# Antibody edits against a Microgenomates HEAT repeat protein

The target is a HEAT repeat domain-containing protein from the Microgenomates group.

Target sequence, possibly a single domain: MTGEVVESSQLIQALLEAAKKEQWETVDEKLIPQLGEVNSDTAAKELLGYVSDENPNIRDVVATSFAHLRGLNPEIESGVIEAMFKMAKKDKERYPAGRAAAYLLSLEKRPGLEDRVSHALEEFKRKAIQCNWTDDLKGAIPALESILS

Starting antibody Fv: VH: DVQLQESGPSLVKPSQTLSLTCSVTGDSSNVDDLSWIRKFPGNRLEYMGYVDYFGDTYYNPSLKSRISITRDTSKNQYYLDLNSVTTEDTATYYCANENLQYWGQGTLVTVSA VL: DIVLTQSPATLSVTPGNSVSLSCRASQSIYFNLHWYQQKSHESPRLLIKFAFISESGIPSRFSGSGSGTDFTLSINSVETEDFGMYFCQQSLDDFYTFGGGTKLEIK

The two are predicted to dock like this:
């Protein structure tokens, strides 16, 4: 079954609501997989409005969602990348910062970004060690294991 | 909800250090980075710098040799010191959170002999 | 430094008409551009974040557009309470910069 085309704003709002209620199984198993079926540009633009939300669960799901969007318009993708650099550097909570760092790690071979990503991940690693985040992050975000050894 | 309030002297003499305090009350979880901004008599805004949640500071290069921004996390207070002031430092000084969503009311500091 | 140039410096308008305010960045800042309103004797108020996203509680007559180097704040059907200063601000760098402001005044 090809399924109904999912309205991006309805999906994004459902993700935000589920994150607020800490319904992580719903987020991970039901809602995140639907991101492949929405207009990625529209979804990314809406999600950008929440990158600085006061609720760390919201920031976590926003960064996670960016990692599942495909085919972004280059200008929008550049905006997302800049937001992820900022989140990895400045977020006080381990999971949003870790999600952003994992996003950046996926870009480490991107032409033009190699040095900048490398510096950001070194700073993130230093912060994670300083804040005692490393064990939690390796468990929750396996992609980070390679940089938090 | 969060509230930010600036306090300190309203008059400072040239060559002295301008020292201001920003007190954060209410839901302080919305204030992790603290910024200082000033507005000159001609309506020009200047971002002065910030201190982040981890204690790292970032200063406007034009002020770097004179500015110090610090914090006391136990008091939810943030401090601005601006050394060697001149009359050109006369401005209204604001503190604000990291995304400049919440601002204090501002405090006018006049630098005059 | 990323320089933001606002134009016009002053914009006179009759209430009920629509206006557009311009902010130009000296280099691409992607969507990292925010708009503020400041009325006399008040602190700045965030209107638009990330070029086009309205802050909670902002009237729908305010909207933002643009990306890269050219940004616009639009006010549809200006109301008397809208008069004051408008500033753009970039958040791409670790320290932010502001535009010089546009004064919106009654014609």
């Amino acid at each position: 079954m090809t399924g109904e085309v999912v309205e991006s704003s309805q999906l994004i709002q459902a993700l935000l609501e589920a994150a607020k209620k800490e319904q992580w199984e719903t987020v991970d198993e039901k809602l995140i997989p639907q991101l492949g079926e929405v207009n990625s540009d529209t979804a990314a633009k809406e999600l950008l409005g929440y990158v600085s939300d006061e609720n760390p669960n919201i920031r976590d799901v926003v960064a996670t969602s960016f990692a599942h969007l495909r085919g972004l318009n280059p200008e929008i993708e550049s905006g997302v990348i800049e937001a992820m650099f900022k989140m990895a550097k400045k977020d006080k909570e381990r999971y949003p910062a870790g999600r952003a760092a994992a996003y950046l790690l996926s870009l480490e071979k991107r032409p033009g970004l190699e040095d900048r990503v490398s510096h950001a991940l070194e700073e993130f690693k230093r912060k994670a060690i300083q804040c005692n985040w490393t064990d939690d992050l390796k468990g929750a975000i396996p992609a980070l294991e390679s940089i938090l050894s | 909800d969060v509230q930010l309030q600036e306090s300190g002297p309203s008059l400072v003499k040239p060559s002295q250090t301008l020292s201001l305090t920003c007190s954060v009350t209410g839901d302080s979880s919305n204030v992790d980075d603290l910024s200082w901004i000033r507005k000159f008599p001609g309506n020009r805004l200047e971002y002065m710098g910030y201190v982040d949640y981890f204690g790292d500071t970032y200063y406007n290069p034009s002020l770097k040799s004179r500015i110090s921004i610090t914090r006391d996390t136990s008091k939810n207070q943030y401090y601005l010191d601006l050394n060697s002031v001149t009359t050109e430092d006369t401005a209204t000084y604001y503190c604000a959170n990291e995304n400049l969503q919440y601002w204090g009311q501002g405090t006018l500091v006049t630098v005059s002999a | 430094d990323i320089v933001l140039t606002q134009s016009p410096a002053t914009l006179s308008v009759t209430p009920g008409n629509s206006v557009s305010l311009s902010c130009r960045a000296s280099q691409s800042i992607y969507f990292n551009l925010h708009w503020y309103q400041q009325k006399s004797h008040e602190s700045p108020r965030l209107l638009i974040k990330f070029a086009f996203i309205s802050e909670s509680g902002i009237p729908s007559r305010f909207s933002g557009s643009g990306s890269g180097t050219d940004f616009t704040l639009s006010i549809n059907s200006v109301e008397t309470e809208d008069f004051g200063m408008y500033f753009c601000q970039q958040s791409l760098d670790d320290f932010y910069t502001f535009g010089g402001g546009t004064k919106l005044e009654i014609k």

The structures and the binding outcomes judged from them are all computed, not measured.

## The heavy and light CDR2 loops

The first variant is H:Y53→N (H: and L: mark the binder's heavy and light chains, target residues have no prefix, and each chain is numbered sequentially). Here's the takeaway: predicted binding deteriorates sharply compared with the parent, meaning the best design so far. In CDR-H2, H:Y53 rests against K92 in a target loop. An aromatic ring suits lysine because it can cover the long hydrocarbon stem beneath the charge. Asparagine offers no such surface, but the variant cannot be placed with confidence, so this explanation is tentative. Tyrosine stays.

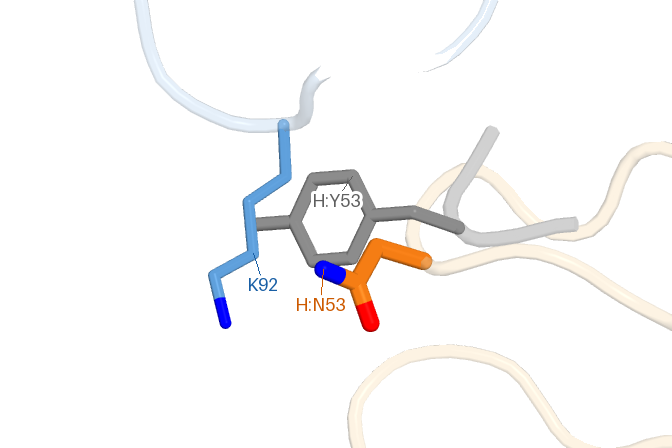
H:Y53→N beside target K92, with the old side chain in gray, the new one in orange and the target in blue. Throughout, dashed lines are the polar contacts of just the one model drawn; a bond that most other predictions lack is treated as absent in the text.

After H:Y58→M + L:F52→M, the binder is expected to show about the same affinity as the parent. H:Y58 lies against K89, whereas methionine finds no steady partner. In CDR-L2, L:M52 keeps the phenylalanine's contact with K45, suggesting that a ring is optional there. Elsewhere, H:Y50 loses its hydrogen bond to K90, and H:F54 loses touch with D91 and W133, with no evident net cost. Neither edit is kept.

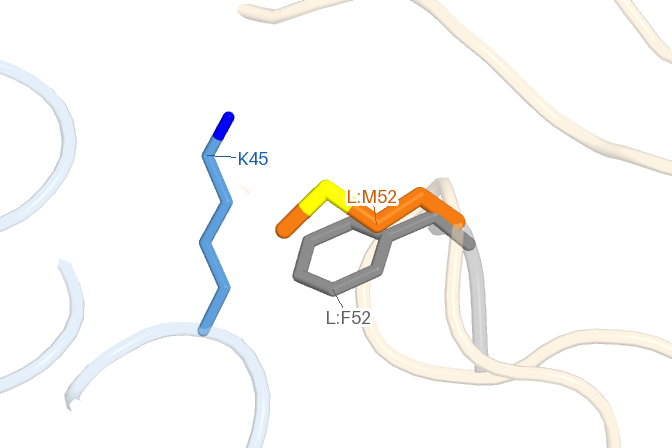
L:F52→M beside target K45.

For the L:I53→W variant, the modelled strength of binding shrinks. This CDR-L2 isoleucine fits against L48 and G49 on a target helix. Tryptophan keeps G49 but exchanges L48 for E46 and Y50. Glycine lets a neighbor come close to the helix backbone, and a compact side chain may fit that surface better than a broad indole. The parent is unchanged.

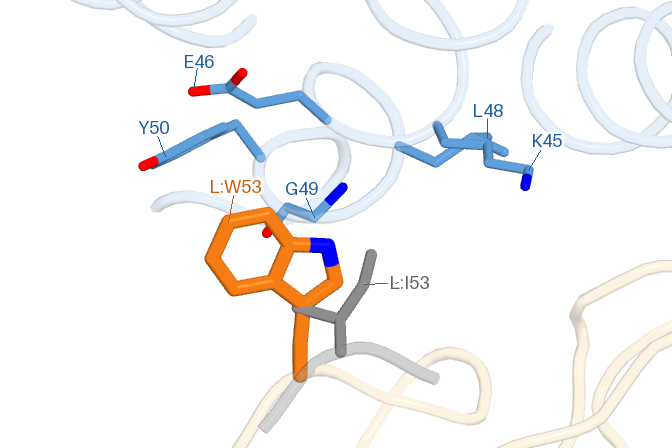
L:I53→W with target K45, E46, L48, G49 and Y50.

## Around target E54 and the E82 helix

Following H:Q101→K, the binder is predicted to bind more strongly. The CDR-H3 glutamine has no lasting target contact, while lysine forms a salt bridge with E54 in a target loop. Its long, positively charged side chain suits that carboxylate, and the new pairing probably outweighs the loss of the H:F54 contact with D91. This variant becomes the parent.

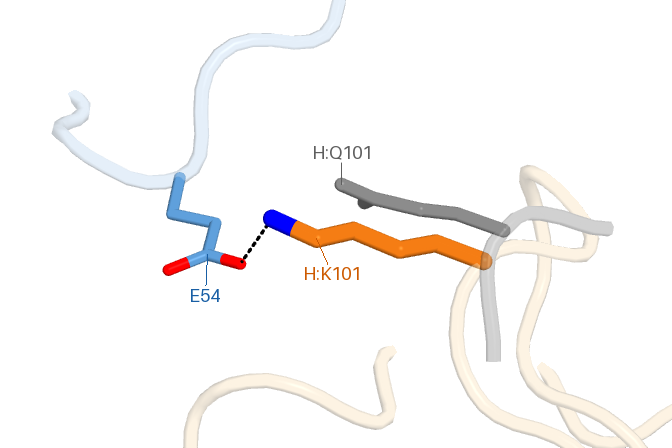
H:Q101→K beside target E54.

If H:Y102→N + L:Y30→N goes ahead, the parent is expected to be by far the better binder. In CDR-H3, H:Y102 hydrogen-bonds to E54, and the shorter asparagine has no stable contact. In CDR-L1, L:Y30 spreads over S78, G79 and E82 on a helix, while asparagine makes only a hydrogen bond to S78. L:L92 also comes away from E82. Lost reach and lost packing are both plausible causes, but the two edits cannot be judged separately. Both tyrosines stay.

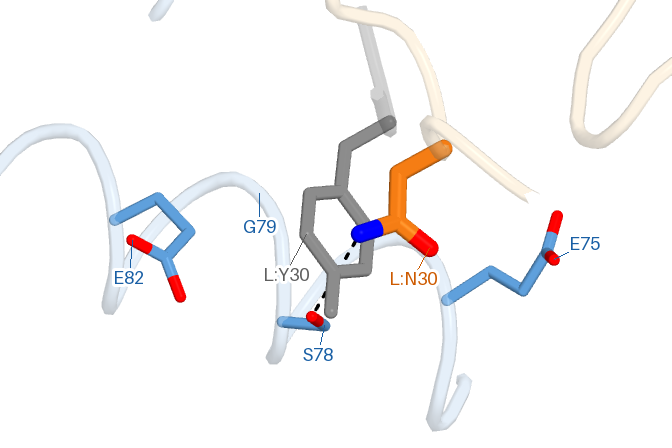
L:Y30→N with target E75, S78, G79 and E82.

H:S29→L + L:Y30→W leaves the binder's computed hold on the target looser than the parent's. Position H:29 in CDR-H1 hydrogen-bonds to K92 through its backbone with either side chain. L:W30 touches E75 and S78, giving up tyrosine's contacts with G79 and E82, and the backbone of L:G68 loses its hydrogen bond to E75. A new H:E98 salt bridge to K86 and an L:I53 contact with L48 do not compensate.

Both replacements of L:Y30 abandon G79 and E82, hinting that tyrosine has a suitable shape for this helix, although each comes with a second edit. This pair is dropped.

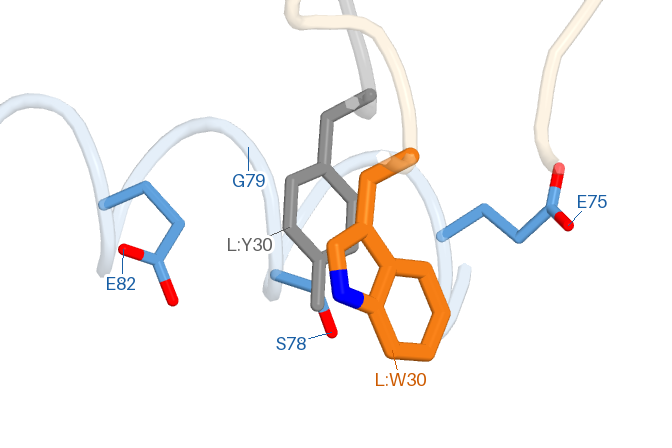
L:Y30→W with target E75, S78, G79 and E82.

The takeaway for H:N30→T is that predicted binding holds steady. Asparagine and threonine both rest against E54 from CDR-H1. Each is small and polar, which seems enough for this contact. The parent keeps asparagine.

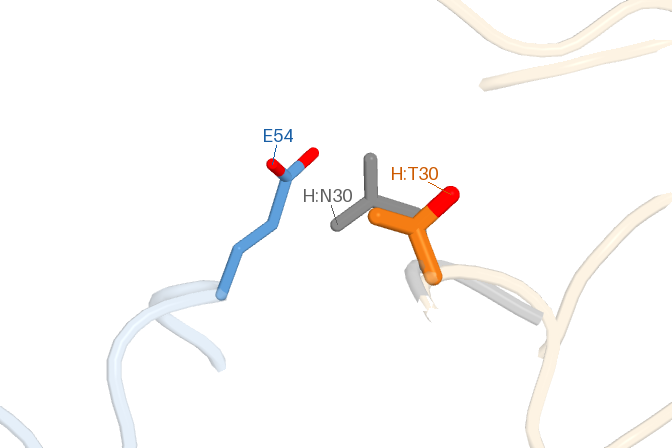
H:N30→T beside target E54.

After L:N32→Y + L:K49→S, the binder shows a predicted loss in affinity relative to the parent. L:N32 in CDR-L1 only grazes E82. Tyrosine lies against G79, E82 and K86 and hydrogen-bonds to the backbone of G79 and A83. In the framework, L:K49 brushes G49, and serine loses even that contact. The salt bridge from H:D33 to K90 also disappears.

The added contacts do not explain the decline. The larger ring might shift the fit, or the lysine might matter more than it appears to. Neither edit is carried forward.

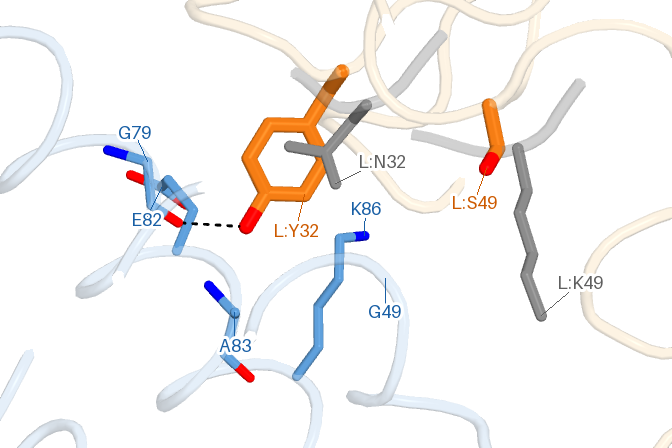
L:N32→Y + L:K49→S with target G49, G79, E82, A83 and K86.

## The target's lysine-rich surface

For the H:Y53→F variant, the computed strength of binding persists. Phenylalanine covers K92 as tyrosine does, although the H:D33 salt bridge to K90 is lost. Set beside the asparagine result, this suggests that the ring does the work at H:53 and the hydroxyl is dispensable. The parent retains tyrosine.

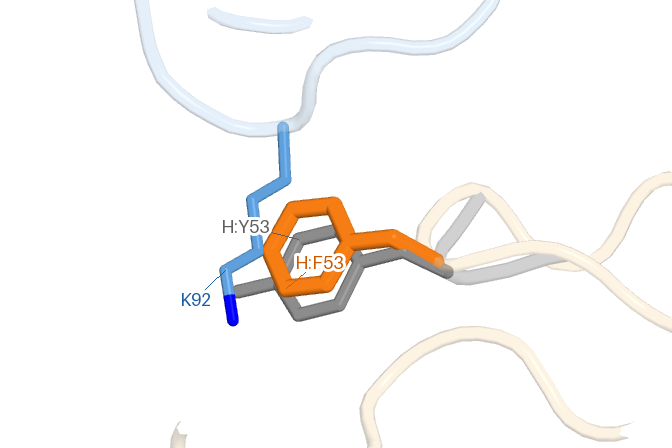
H:Y53→F beside target K92.

Following L:S91→D, the modelled binder holds the target more strongly. This CDR-L3 position already makes a backbone hydrogen bond to K86, on a target helix. Aspartate preserves that bond and adds a salt bridge to the same lysine. The likely benefit is a negative charge placed where a positive one is already held close. The edit joins H:Q101→K in the new parent.

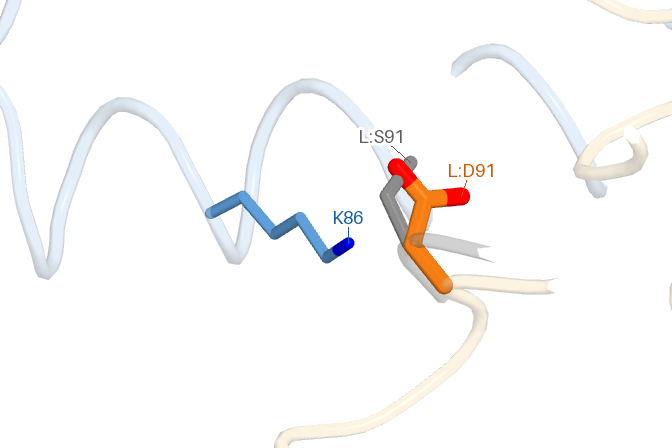
L:S91→D beside target K86.

If H:F54→Y goes ahead, the parent is predicted to remain much the better binder. At this CDR-H2 position, both rings touch the helical residues K127 and C131. The only contact lost is on the other chain, a hydrogen bond from L:S67 to E75, so the local contacts do not explain so large a decline. The extra hydroxyl may be hard to accommodate and may nudge the whole Fv. Phenylalanine stays.

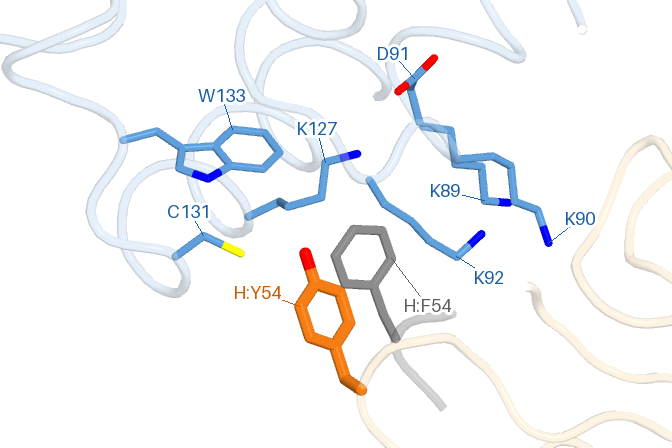
H:F54→Y with target K89, K90, D91, K92, K127, C131 and W133.

H:Y50→P leaves the binder's predicted hold about as it was. In CDR-H2, H:Y50 lies against K90 and hydrogen-bonds to it, while proline makes no persistent contact. K90 also loses its salt bridge with H:D33 but gains one with L:D94. Having several possible partners around this lysine may cushion the change. Proline is not adopted.

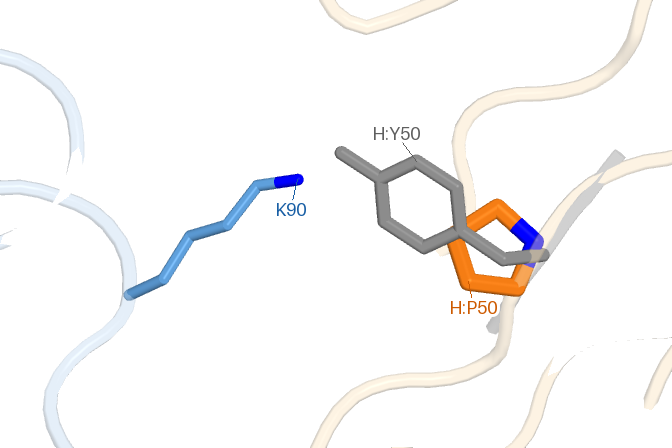
H:Y50→P beside target K90.

For H:F54→N, the takeaway is that modelled binding deteriorates. Asparagine gives up the ring's contacts with K127 and C131 and finds no steady replacement. This patch seems to favor a nonpolar ring, since both more polar substitutes fare poorly. Tyrosine costs more than asparagine, so an ill-fitting ring may be more disruptive than a missing one. The parent stands.

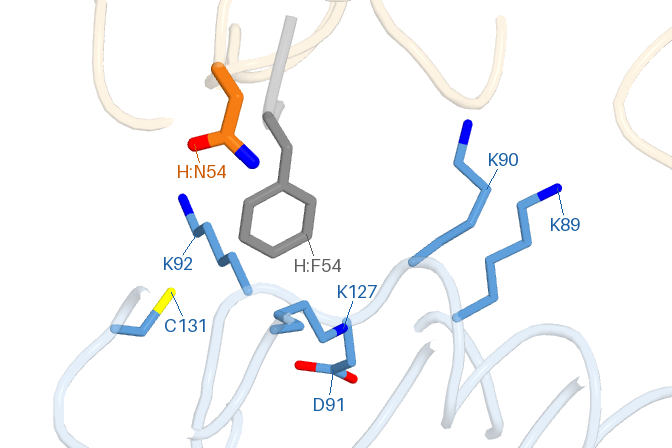
H:F54→N with target K89, K90, D91, K92, K127 and C131.

## The CDR2 loops and their surroundings

After L:F52→Q + L:F95→L, the binder is expected to show a gain in affinity over the parent. Glutamine keeps the phenylalanine's contact with K45, and its polar tip may suit that charged neighbor. At L:95 in CDR-L3, neither side chain steadily touches the target.

The new contacts arise in CDR-H3. H:N99 meets S52, H:Y102 settles against E54, and H:K101 regains its salt bridge to E54, which is missing from the parent's model. This suggests an indirect adjustment of the fit, and neither edit can take the credit alone. Both enter the parent.

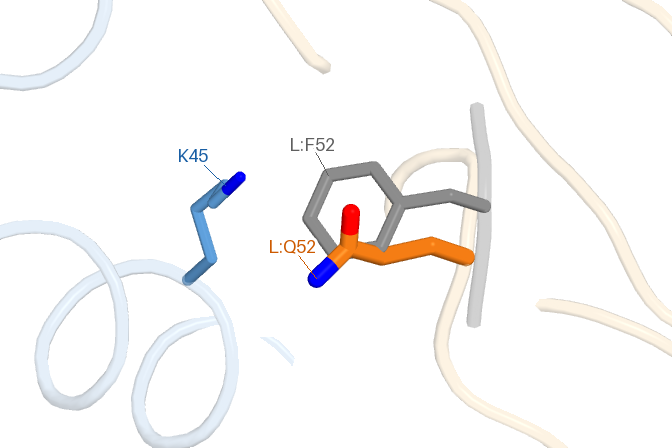
L:F52→Q beside target K45.

For the H:G55→E variant, predicted binding strength stays about level. Neither glycine nor glutamate engages the target consistently from this CDR-H2 position, and L:D94 loses its salt bridge to K90. Even against a lysine-rich surface, an extra negative charge seems to bring little without a partner. The edit is set aside.

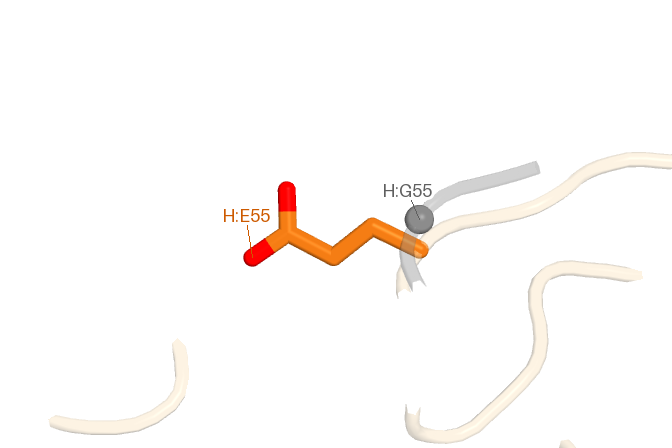
H:G55→E, with no target residue close enough to be drawn.

Following L:F50→I, the binder is predicted to bind far more weakly. In CDR-L2, L:F50 spans the hydrophobic pair L48 and V51, where a target helix gives way to a loop. Isoleucine reaches only L48. The packing of H:N99 against S52, H:Y102 against E54 and L:Q52 against K45 is lost too. Hydrophobicity alone appears insufficient, and the ring's reach may help seat both chains. Phenylalanine stays.

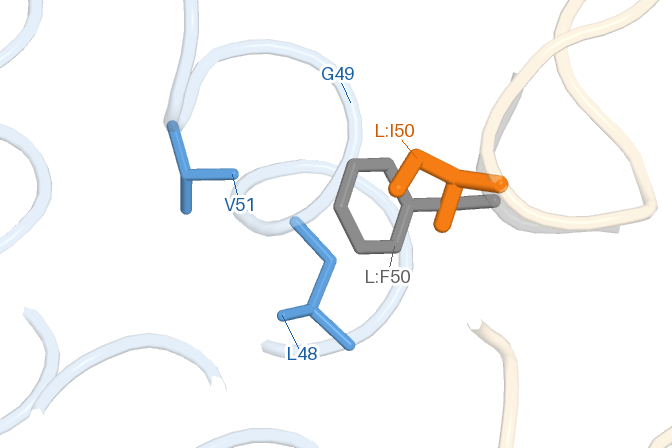
L:F50→I with target L48, G49 and V51.

## The whole interface

The best design carries H:Q101→K + L:F52→Q + L:S91→D + L:F95→L. It is predicted to bind far better than the starting Fv, and its interface is modelled with confidence.

Final sequence: VH: DVQLQESGPSLVKPSQTLSLTCSVTGDSSNVDDLSWIRKFPGNRLEYMGYVDYFGDTYYNPSLKSRISITRDTSKNQYYLDLNSVTTEDTATYYCANENLKYWGQGTLVTVSA VL: DIVLTQSPATLSVTPGNSVSLSCRASQSIYFNLHWYQQKSHESPRLLIKFAQISESGIPSRFSGSGSGTDFTLSINSVETEDFGMYFCQQDLDDLYTFGGGTKLEIK

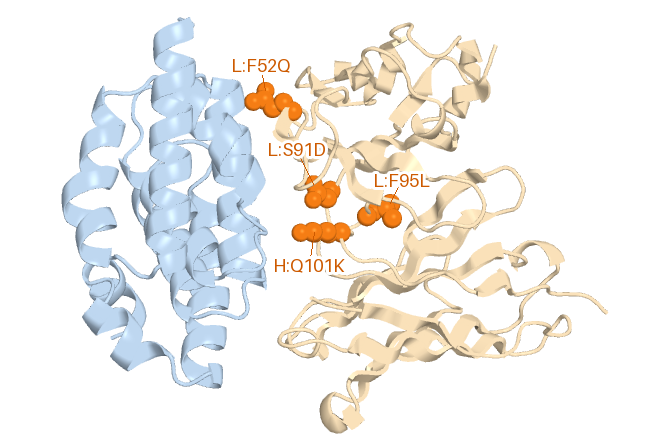
The final complex, with the target in pale blue, the binder in pale orange and the side chains that differ from the start as orange spheres.

The predictions favor charges placed within reach of a specific partner, notably lysine at H:101 for E54 and aspartate at L:91 for K86. H:D32, H:D33 and L:D94 extend this pattern across target K89, K90 and K92.

They also favor well-fitted aromatic rings: phenylalanine at L:50 over L48 and V51, phenylalanine at H:54 against K127 and C131, and tyrosine or phenylalanine at H:53 against K92. Tyrosines at L:30 and H:102 look worth keeping, though that evidence comes from paired edits. Compact isoleucine is preferred to tryptophan at L:53, while H:30, H:50 and L:52 appear more tolerant.

The models argue against shrinking the key rings, adding a hydroxyl at H:54 or adding bulk at L:53. They give no reason to add a charge that lacks a partner, or to prefer a variant simply because it touches more of the target.